Side-chain replacements in a nanobody directed at a HEAT repeat protein

The target is a HEAT repeat domain-containing protein from Actinomycetes, and the sequence used may be just one domain of it.

Target sequence: MANLLAWFPEYAPTSIPLLTSFVADEGTPAAAATGLVALGLLGEPSVVPSVRRYLDSPFDELRWASAFALTRLGVTDPGVTDALTAALAHPPARSEEMMFLGGDHLGLAAMALTRTPAATTPRAIDAMLAGLANRTDSEKYYLASELFTLVFPADACEVPRSFGGLSRMQQRVIRFVAEREPSVWPSTAMYALRQWNIPTLHADLRTYVGAGPREQ

Its site is built mainly from helices, with adjoining loops, and mixes hydrophobic, polar and charged side chains. The binder is a 121-residue nanobody, numbered sequentially along its chain, which reaches the site chiefly through its complementarity-determining loops, CDR1 to CDR3.

Starting binder: QVQLQESGGGLVQPGGSLRLSCAASGRIFLFAVMSWFRQAPGKEREFVATARWLSDTTFYADSVQGRFTVSRDNAKNTVYLQMNSLKPEDTAVYYCAIEQGYGDDEPETYWGQGTQVTVSS

Backbone model:
Amino acid sequence: MANLLAWFPEYAPTSIPLLTSFVADEGTPAAAATGLVALGLLGEPSVVPSVRRYLDSPFDELRWASAFALTRLGVTDPGVTDALTAALAHPPARSEEMMFLGGDHLGLAAMALTRTPAATTPRAIDAMLAGLANRTDSEKYYLASELFTLVFPADACEVPRSFGGLSRMQQRVIRFVAEREPSVWPSTAMYALRQWNIPTLHADLRTYVGAGPREQ
Amino acid sequence: QVQLQESGGGLVQPGGSLRLSCAASGRIFLFAVMSWFRQAPGKEREFVATARWLSDTTFYADSVQGRFTVSRDNAKNTVYLQMNSLKPEDTAVYYCAIEQGYGDDEPETYWGQGTQVTVSS
């Protein structure tokens, strides 16, 4: 229900009171988090005070969902950044309520974090890399899309031909990927790498970074 | 399921413009990645442009950078490709694609039927 209301922003005057009550009265943190996501997607600045109080919630789900919503509403102070990095570094357990969001709270948290001034700080990058670790391809798919498009922007004026020409942040991200099991990446991530002359076949990627073939 | 319908193709002279639309029906997730591809006769399908459903981040193939613009209307479940300064090399069937997944399922790619763009004098 909450996610359906986010699809029709023209009904925001009706939806906002319903979603606000839903978040306040909902018995499970995961369900309330869907309401917070929806409030952020509706985009009405008047909900900022209602949403902000959940940044200090004892529940991980409410902290990251409120931070996502605040980012969508133009609020990116350090409390928002802290909640998003925590959710990526130590993700909450998955739940049926989160399946309605596509089951990808990591993707939402990354999408929000990449829109903050802290997006390329070592802490933010580390949090997104932690979110990739030990995850199925499905679980990390949208996170990878956000991370790679941030780190390898399409509008770069000069693109290096080798690993050594990449920035330290870029090298760190590519080395992280090359040193792990091959993954299925979204097309956006694959094309970002290709535009930066970075091999997308995993064996070639390991050679690109100077890592040898991986042993199983 | 997701179904995609491209429209707006046609015949145009070099230097002209066209605007392609991709209307999506069915269940589209908030994270969906929407892309444009094209396939010229006798060639492999190639990437053109991509946009993410909730993001304004876009990518373009080098051959179309600066001439094509992708945009989205989330309320209409529609993605657009504005094609300016068209060249004969842009002649192809243009396809819309959506990449999405949910829960523990593997991500899936859904393809439209394509719309023909022909650039010739």

Nothing here is measured: all structures and all effects on binding are computed. Each round modifies the baseline, meaning the best design so far, and is compared with it. Replacements are always in the binder.

Round 1. Applied to the starting binder, p.Phe29His in CDR1 and p.Gly103Asp in CDR3 are predicted to be highly beneficial for binding. Phe29 lay against target Gly102, whereas histidine only grazes that residue and Trp7. Asp103 gives up the glycine's backbone hydrogen bond to target Ser138. The pose shifts, and although binder Asp104 loses its salt bridge to target Arg94, binder Thr50, Trp53 and Phe59 now meet target Tyr191, Trp7 and Gln195, respectively. The gain plausibly comes from this reseating. Both replacements enter the baseline.

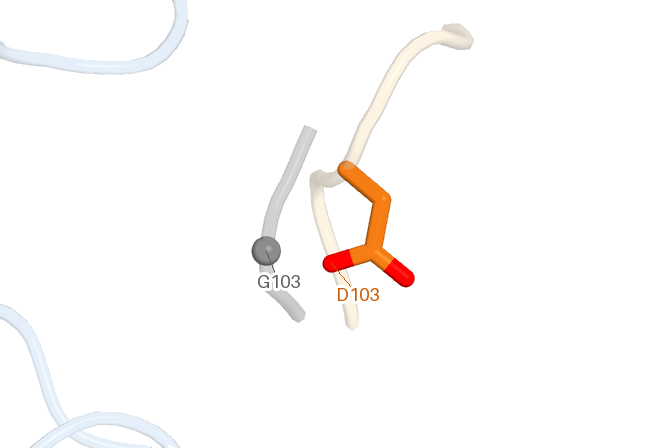
The p.Gly103Asp replacement, with the old binder laid onto the new pose, the old residue gray and the new orange; target residues, blue in these close-ups, are too distant to be drawn. These views use one predicted model apiece and draw its polar contacts as dashes; the text goes by what most predictions agree on, which may be fewer bonds.

Round 2. In the variant with p.Gly101Leu and p.Pro107Leu, both in CDR3, predicted binding is weaker than in the baseline. Binder Leu101 keeps the backbone hydrogen bond to target Tyr142 and adds packing against Ser138, Tyr141 and Tyr142. Leu107 retains the proline's contact with target Tyr141 and reaches Val184. However, binder Tyr102 leaves target Asp137, Ser138 and Tyr141, and losing proline may loosen the loop. The baseline stands.

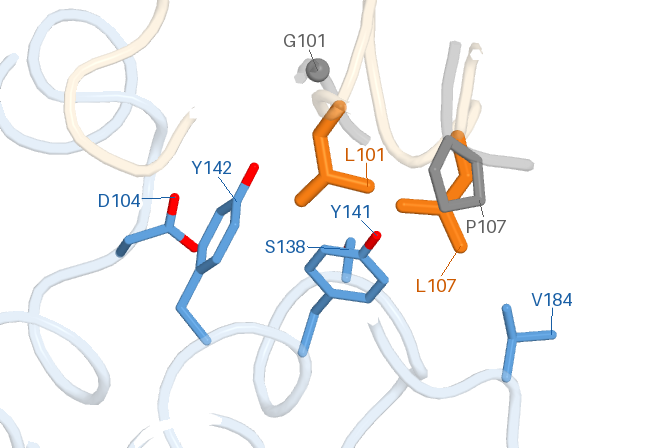
The p.Gly101Leu and p.Pro107Leu replacements beside target Ser138, Tyr141, Tyr142 and Val184.

Round 3. The variant combining p.Arg52Tyr in CDR2 with p.Glu99Gln and p.Pro107Thr in CDR3 is predicted to be severely impaired in binding. No reliable pose emerges, so only the old contacts can be read. Arg52 formed a salt bridge with target Glu146 and hydrogen bonds to Ser145 and Thr149; Glu99 hydrogen-bonded to target Tyr141 and Ser187; Pro107 rested on target Tyr141. Removing both charges may dismantle this polar network. Nothing is carried forward.

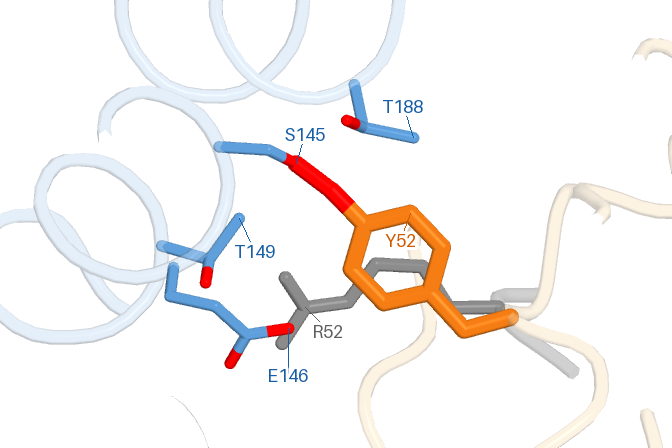
The p.Arg52Tyr replacement with target Ser145, Glu146, Thr149 and Thr188.

Round 4. If the binder is given p.Leu30Ile in CDR1 and p.Asp105Arg in CDR3, it is expected to bind less well. Leu30 nestles among target Trp7, Leu41 and Leu101, but isoleucine, which branches closer to the backbone, misses Leu41. Arg105 merely brushes target Ser138, where aspartate had no stable partner. Poorer hydrophobic fit is a possible cause, and the baseline is kept.

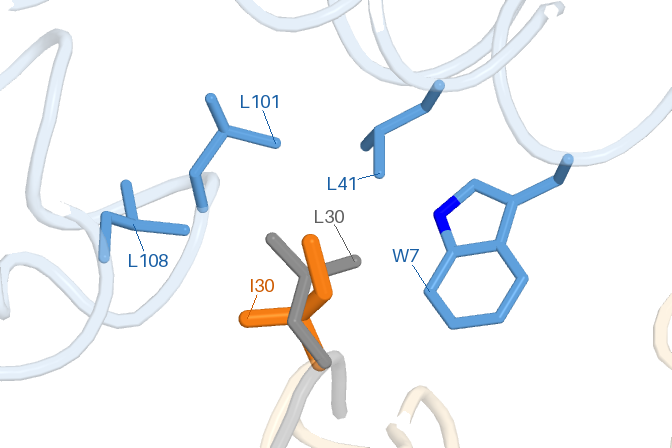
The p.Leu30Ile replacement among target Trp7, Leu41, Leu101 and Leu108.

Round 5. Once p.Arg27Ser and p.Phe31Tyr are made in CDR1, the modelled interaction is undermined. Ser27 loses the arginine's faint contact with target Phe100. Phe31 occupied a pocket formed by target Gly107, Leu108, Met111 and Tyr142; tyrosine leaves Met111 and hydrogen-bonds to the backbone of target Asp104. That bond may not repay the cost of placing a hydroxyl in largely nonpolar surroundings. Neither replacement is kept.

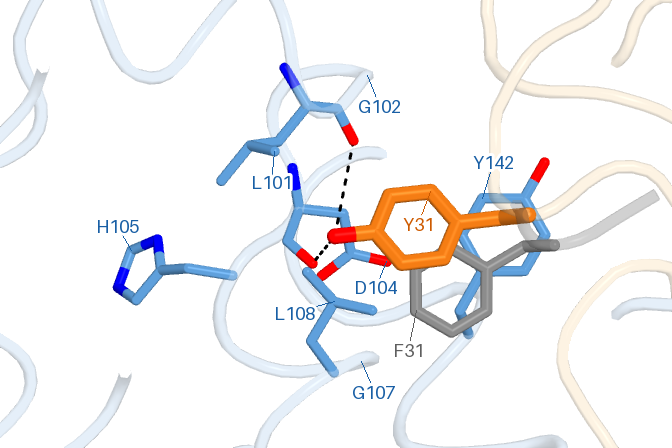
The p.Phe31Tyr replacement near target Asp104, Gly107, Leu108 and Tyr142.

Round 6. Together, p.Arg52Tyr and p.Glu99Trp are predicted to be very detrimental to binding. Again the binder cannot be placed with confidence. Bulky neutral rings cannot reproduce the arginine's salt bridge to target Glu146 and seem poor substitutes for the glutamate that bonded to target Tyr141 and Ser187. With both positions changed, their shares of the loss are unknown. The baseline is unchanged.

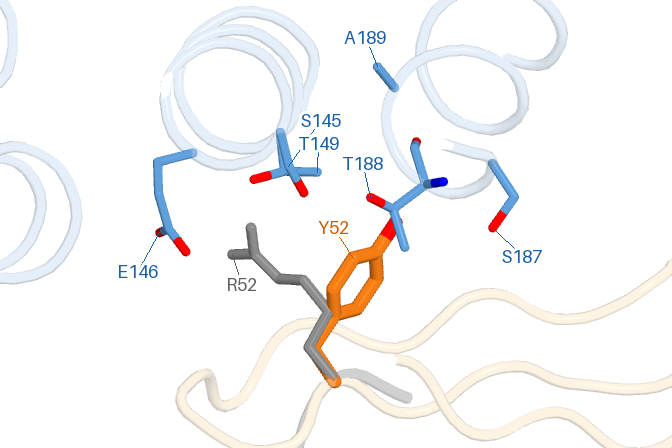
The p.Arg52Tyr replacement, with the variant laid onto the earlier design's pose, near target Ser145, Glu146, Thr149 and Thr188.

Round 7. With p.His29Ser and p.Pro107Phe, computed binding is much weaker than in the baseline. Ser29 improves on the histidine's marginal contacts by hydrogen-bonding to target Tyr142, and Phe107 spreads from target Tyr141 to Asp137 and Val184. As in round 2, binder Tyr102 loses its hold. The contacts do not explain so large a drop, though proline's rigidity may again be missed. The variant is discarded.

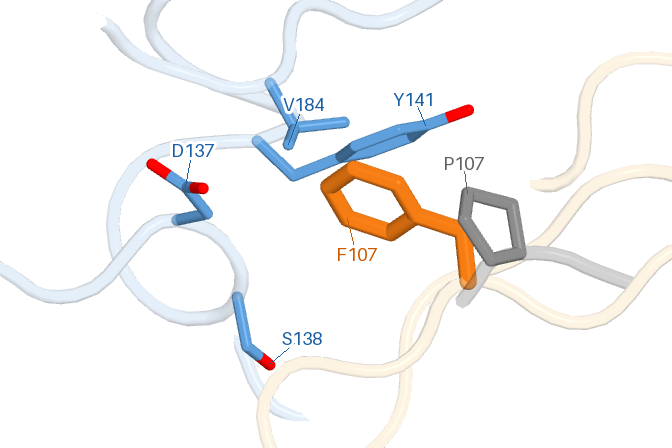
The p.Pro107Phe replacement beside target Asp137, Ser138, Tyr141 and Val184.

Round 8. For the variant carrying p.Phe31Tyr, p.Asp56Phe in CDR2 and p.Tyr102Leu in CDR3, predicted binding is greatly impaired. Tyr31 keeps the pocket contacts and bonds to the backbone of target Gly107. Phe56 only skims target Arg115, where aspartate had no steady contact, and Leu102 keeps the tyrosine's partners while adding target Val184. Binder Asp105 now lies near target Asp137, so repulsion may contribute, as may the hydroxyl in the pocket. The baseline stays.

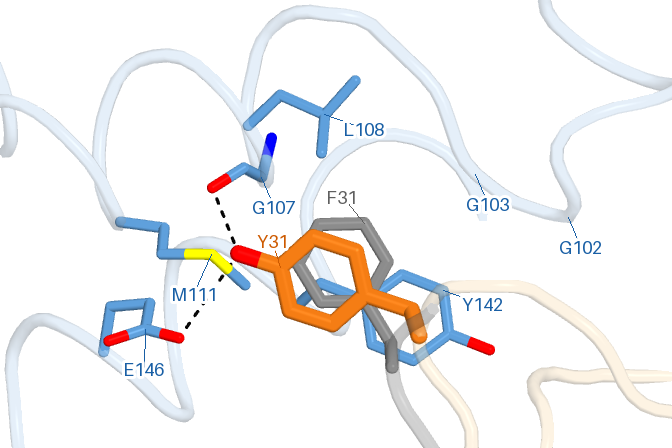
The p.Phe31Tyr replacement among target Gly107, Leu108, Met111 and Tyr142.

Round 9. Given p.Leu30Val and p.Arg52Ser, the binder is predicted to hold the target less tightly. Valine keeps target Trp7 but falls short of Leu41 and Leu101. Serine loses the arginine's bonds to target Ser145, Glu146 and Thr149. Both side chains appear too short, and a restored salt bridge from binder Asp104 to target Arg94 does not compensate. Neither is retained.

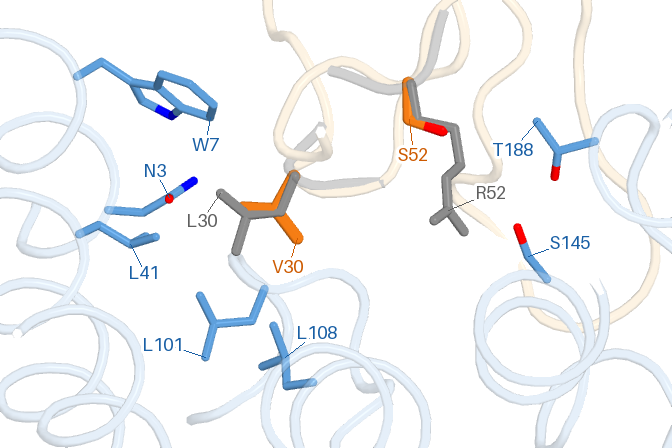
The p.Leu30Val and p.Arg52Ser replacements with target Trp7, Leu41, Leu101, Ser145 and Thr188.

Round 10. Once p.Phe31Trp and the CDR2 replacement p.Phe59Leu are made, the computed interaction is badly undermined. No dependable pose is found. Tryptophan may overfill the pocket that held Phe31, while leucine may be too small to replace Phe59, whose ring covered target Thr149, Ala154, Thr188, Tyr191, Ala192 and Gln195. The baseline holds.

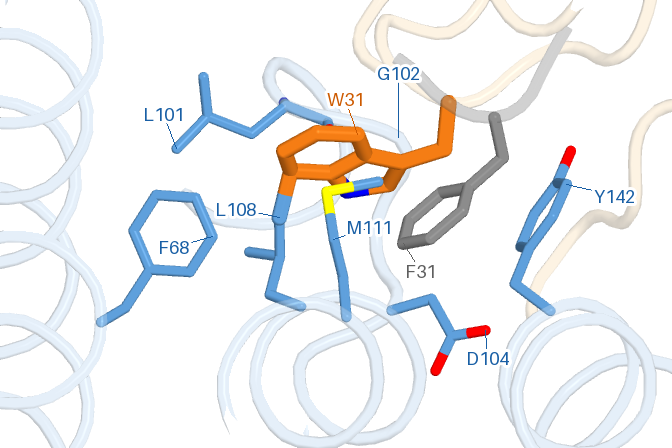
The p.Phe31Trp replacement near target Leu101, Leu108, Met111 and Tyr142.

Round 11. Applied together, p.Ile28Leu in CDR1 and p.Leu54Gln and p.Thr58Val in CDR2 are predicted to be detrimental to binding. Positions 28 and 58 remain peripheral, grazing target Trp7 and Ala154, respectively. Leu54 lay against target Leu41 and Met111, with a backbone hydrogen bond to Arg72; Gln54 has only a backbone bond to target Arg115. A polar amide probably suits this greasy patch poorly. All three are dropped.

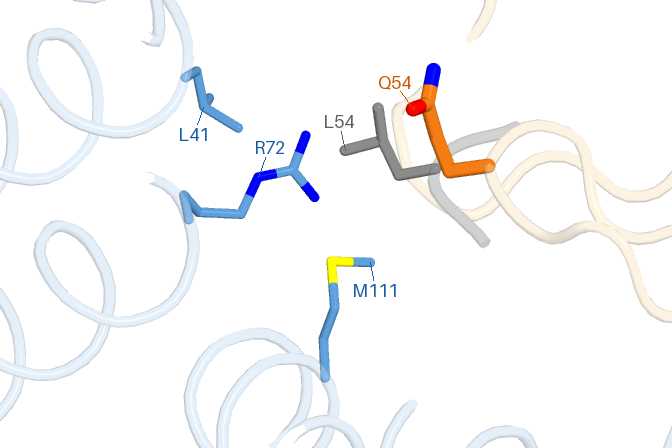
The p.Leu54Gln replacement with target Leu41, Arg72 and Met111.

Round 12. In the variant with p.Phe31Leu, p.Gly101Leu and p.Asp105Arg, predicted binding is stronger than in the baseline. Leu31 keeps the phenylalanine's pocket partners, so a ring seems unnecessary. Binder Leu101 again adds packing against target Ser138, Tyr141 and Tyr142, and Arg105 brushes Ser138. Binder His29 gains a hydrogen bond to the backbone of target Gly102. Binder Tyr102 disengages here too, so that loss alone is unlikely to explain rounds 2 and 7. The two CDR3 replacements each appeared earlier in a losing variant, showing how much their companions matter. All three enter the baseline.

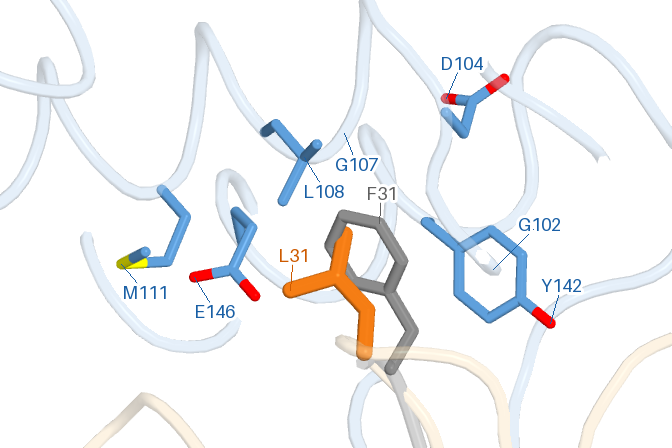
The p.Phe31Leu replacement among target Gly107, Leu108, Met111 and Tyr142.

Round 13. For the variant with p.Arg52Lys and p.Leu101Met, modelled binding is essentially unchanged. Lysine preserves the arginine's salt bridge to target Glu146 and hydrogen bonds to Ser145 and Thr149, and also reaches the Ser145 backbone. Methionine keeps the leucine's backbone bond to target Tyr142 but trades packing there for target Asp137. Both may be tolerated, or their effects may cancel. The baseline stands.

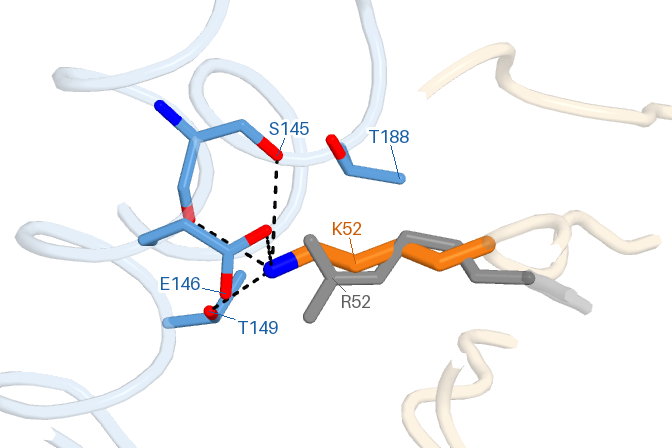
The p.Arg52Lys replacement with target Ser145, Glu146, Thr149 and Thr188.

Round 14. If the binder is given p.Ala32Gly in CDR1 and p.Arg52Lys, it is expected to bind better. Lysine takes over the arginine's polar network as in round 13, adding packing against target Ser145, Thr149 and Thr188. Glycine, like alanine, hardly touches target Tyr142, so any contribution from it would be indirect, perhaps through loop conformation. Neither can be credited alone, and both join the baseline.

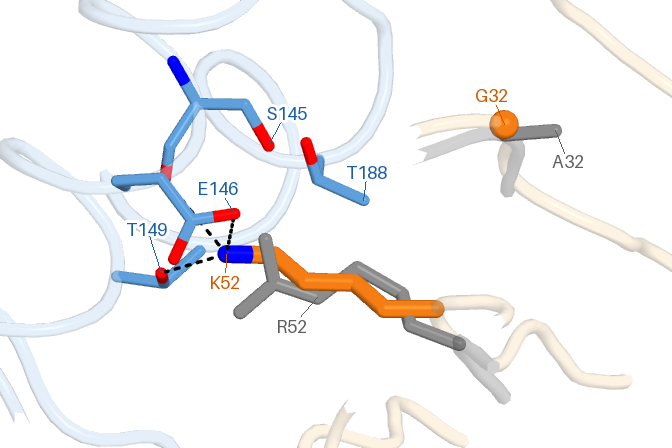
The p.Arg52Lys replacement, made with p.Ala32Gly, beside target Ser145, Glu146, Thr149 and Thr188.

Round 15. Once p.Leu31Thr, p.Thr57Ala in CDR2 and p.Phe59Leu are made, the predicted interaction is sharply weakened. Thr31 no longer reaches target Met111, Ala57 scarcely meets target Thr149 where threonine lay snugly, and Leu59 keeps only target Thr188 from the ring's broad footprint. Each side chain is smaller, so lost packing is the likely cause. None is kept.

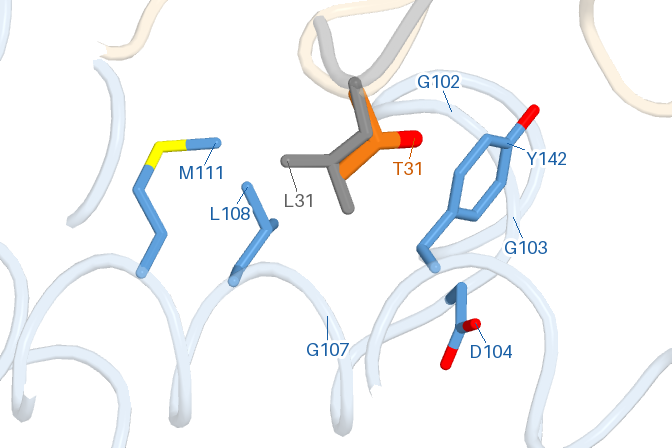
The p.Leu31Thr replacement near target Gly107, Leu108, Met111 and Tyr142.

Round 16. In combination, p.Lys52Tyr and the CDR3 replacements p.Asp104Thr and p.Arg105Gln are predicted to be highly detrimental. Tyr52 hydrogen-bonds to target Ser145 and Thr188 but loses the salt bridge to Glu146. Thr104 forfeits the aspartate's salt bridge to target Arg94, and Gln105 loses a faint contact with target Ser138. Neutral groups apparently cannot stand in for these charge pairs. The baseline is retained.

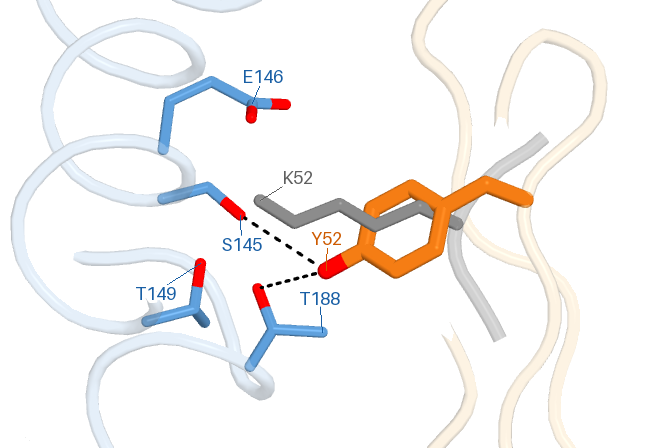
The p.Lys52Tyr replacement with target Ser145, Glu146, Thr149 and Thr188.

Round 17. With p.Leu31Ile and p.Phe59Leu, computed binding is far weaker than in the baseline. Isoleucine keeps the leucine's pocket partners, whereas Leu59 retains only target Ala154 and Thr188, and binder Thr50 leaves target Tyr191. As in rounds 10 and 15, suspicion falls on the missing ring, although position 31 changes alongside it every time. The variant is set aside.

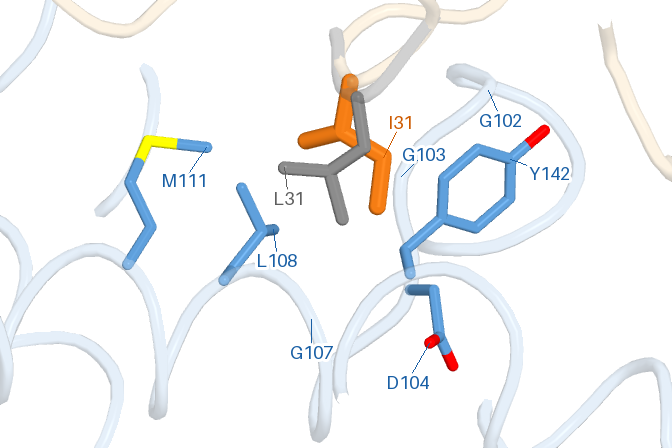
The p.Leu31Ile replacement among target Gly107, Leu108, Met111 and Tyr142.

The best design overall is that of round 14, carrying p.Phe29His, p.Phe31Leu, p.Ala32Gly, p.Arg52Lys, p.Gly101Leu, p.Gly103Asp and p.Asp105Arg. It is predicted to bind far better than the starting nanobody, with a confidently modelled interface.

Final binder: QVQLQESGGGLVQPGGSLRLSCAASGRIHLLGVMSWFRQAPGKEREFVATAKWLSDTTFYADSVQGRFTVSRDNAKNTVYLQMNSLKPEDTAVYYCAIEQLYDDREPETYWGQGTQVTVSS

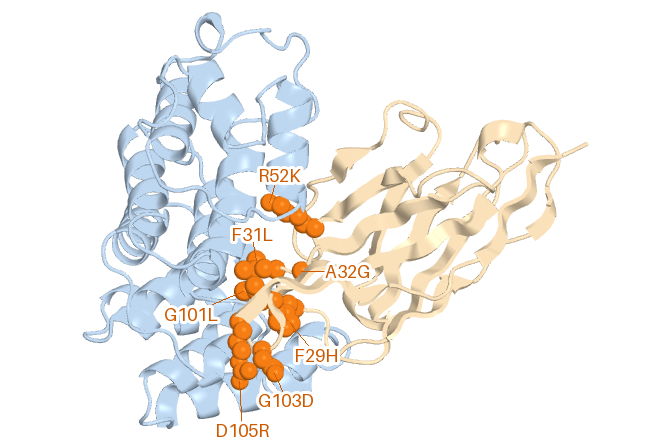
The whole final complex, with the target pale blue, the binder pale orange and the side chains that differ from the start as orange spheres.

Since replacements always come in groups, the lessons for individual positions are inferences. The predictions favor leucines at binder positions 30, 31 and 54, covering the hydrophobic surface around target Trp7, Leu41, Leu108, Met111 and Tyr142. They favor a long cationic side chain, lysine or arginine, at binder position 52 opposite target Glu146, and the ring of binder Phe59 across the patch around target Thr188 and Tyr191. In CDR3, the preferred design has Glu99 bonded to target Tyr141 and Ser187, leucine at 101 against target Tyr142, Asp104 paired with target Arg94, and Pro107 resting on target Tyr141.

The predictions argue against beta-branched residues at binder positions 30 and 31, tyrosine or tryptophan at 31, neutral residues at 52 and 99, glutamine at 54, leucine at 59 and removal of Pro107. Above all, they favor side chains matched in shape and charge to their patch of the target over ones that merely add contacts.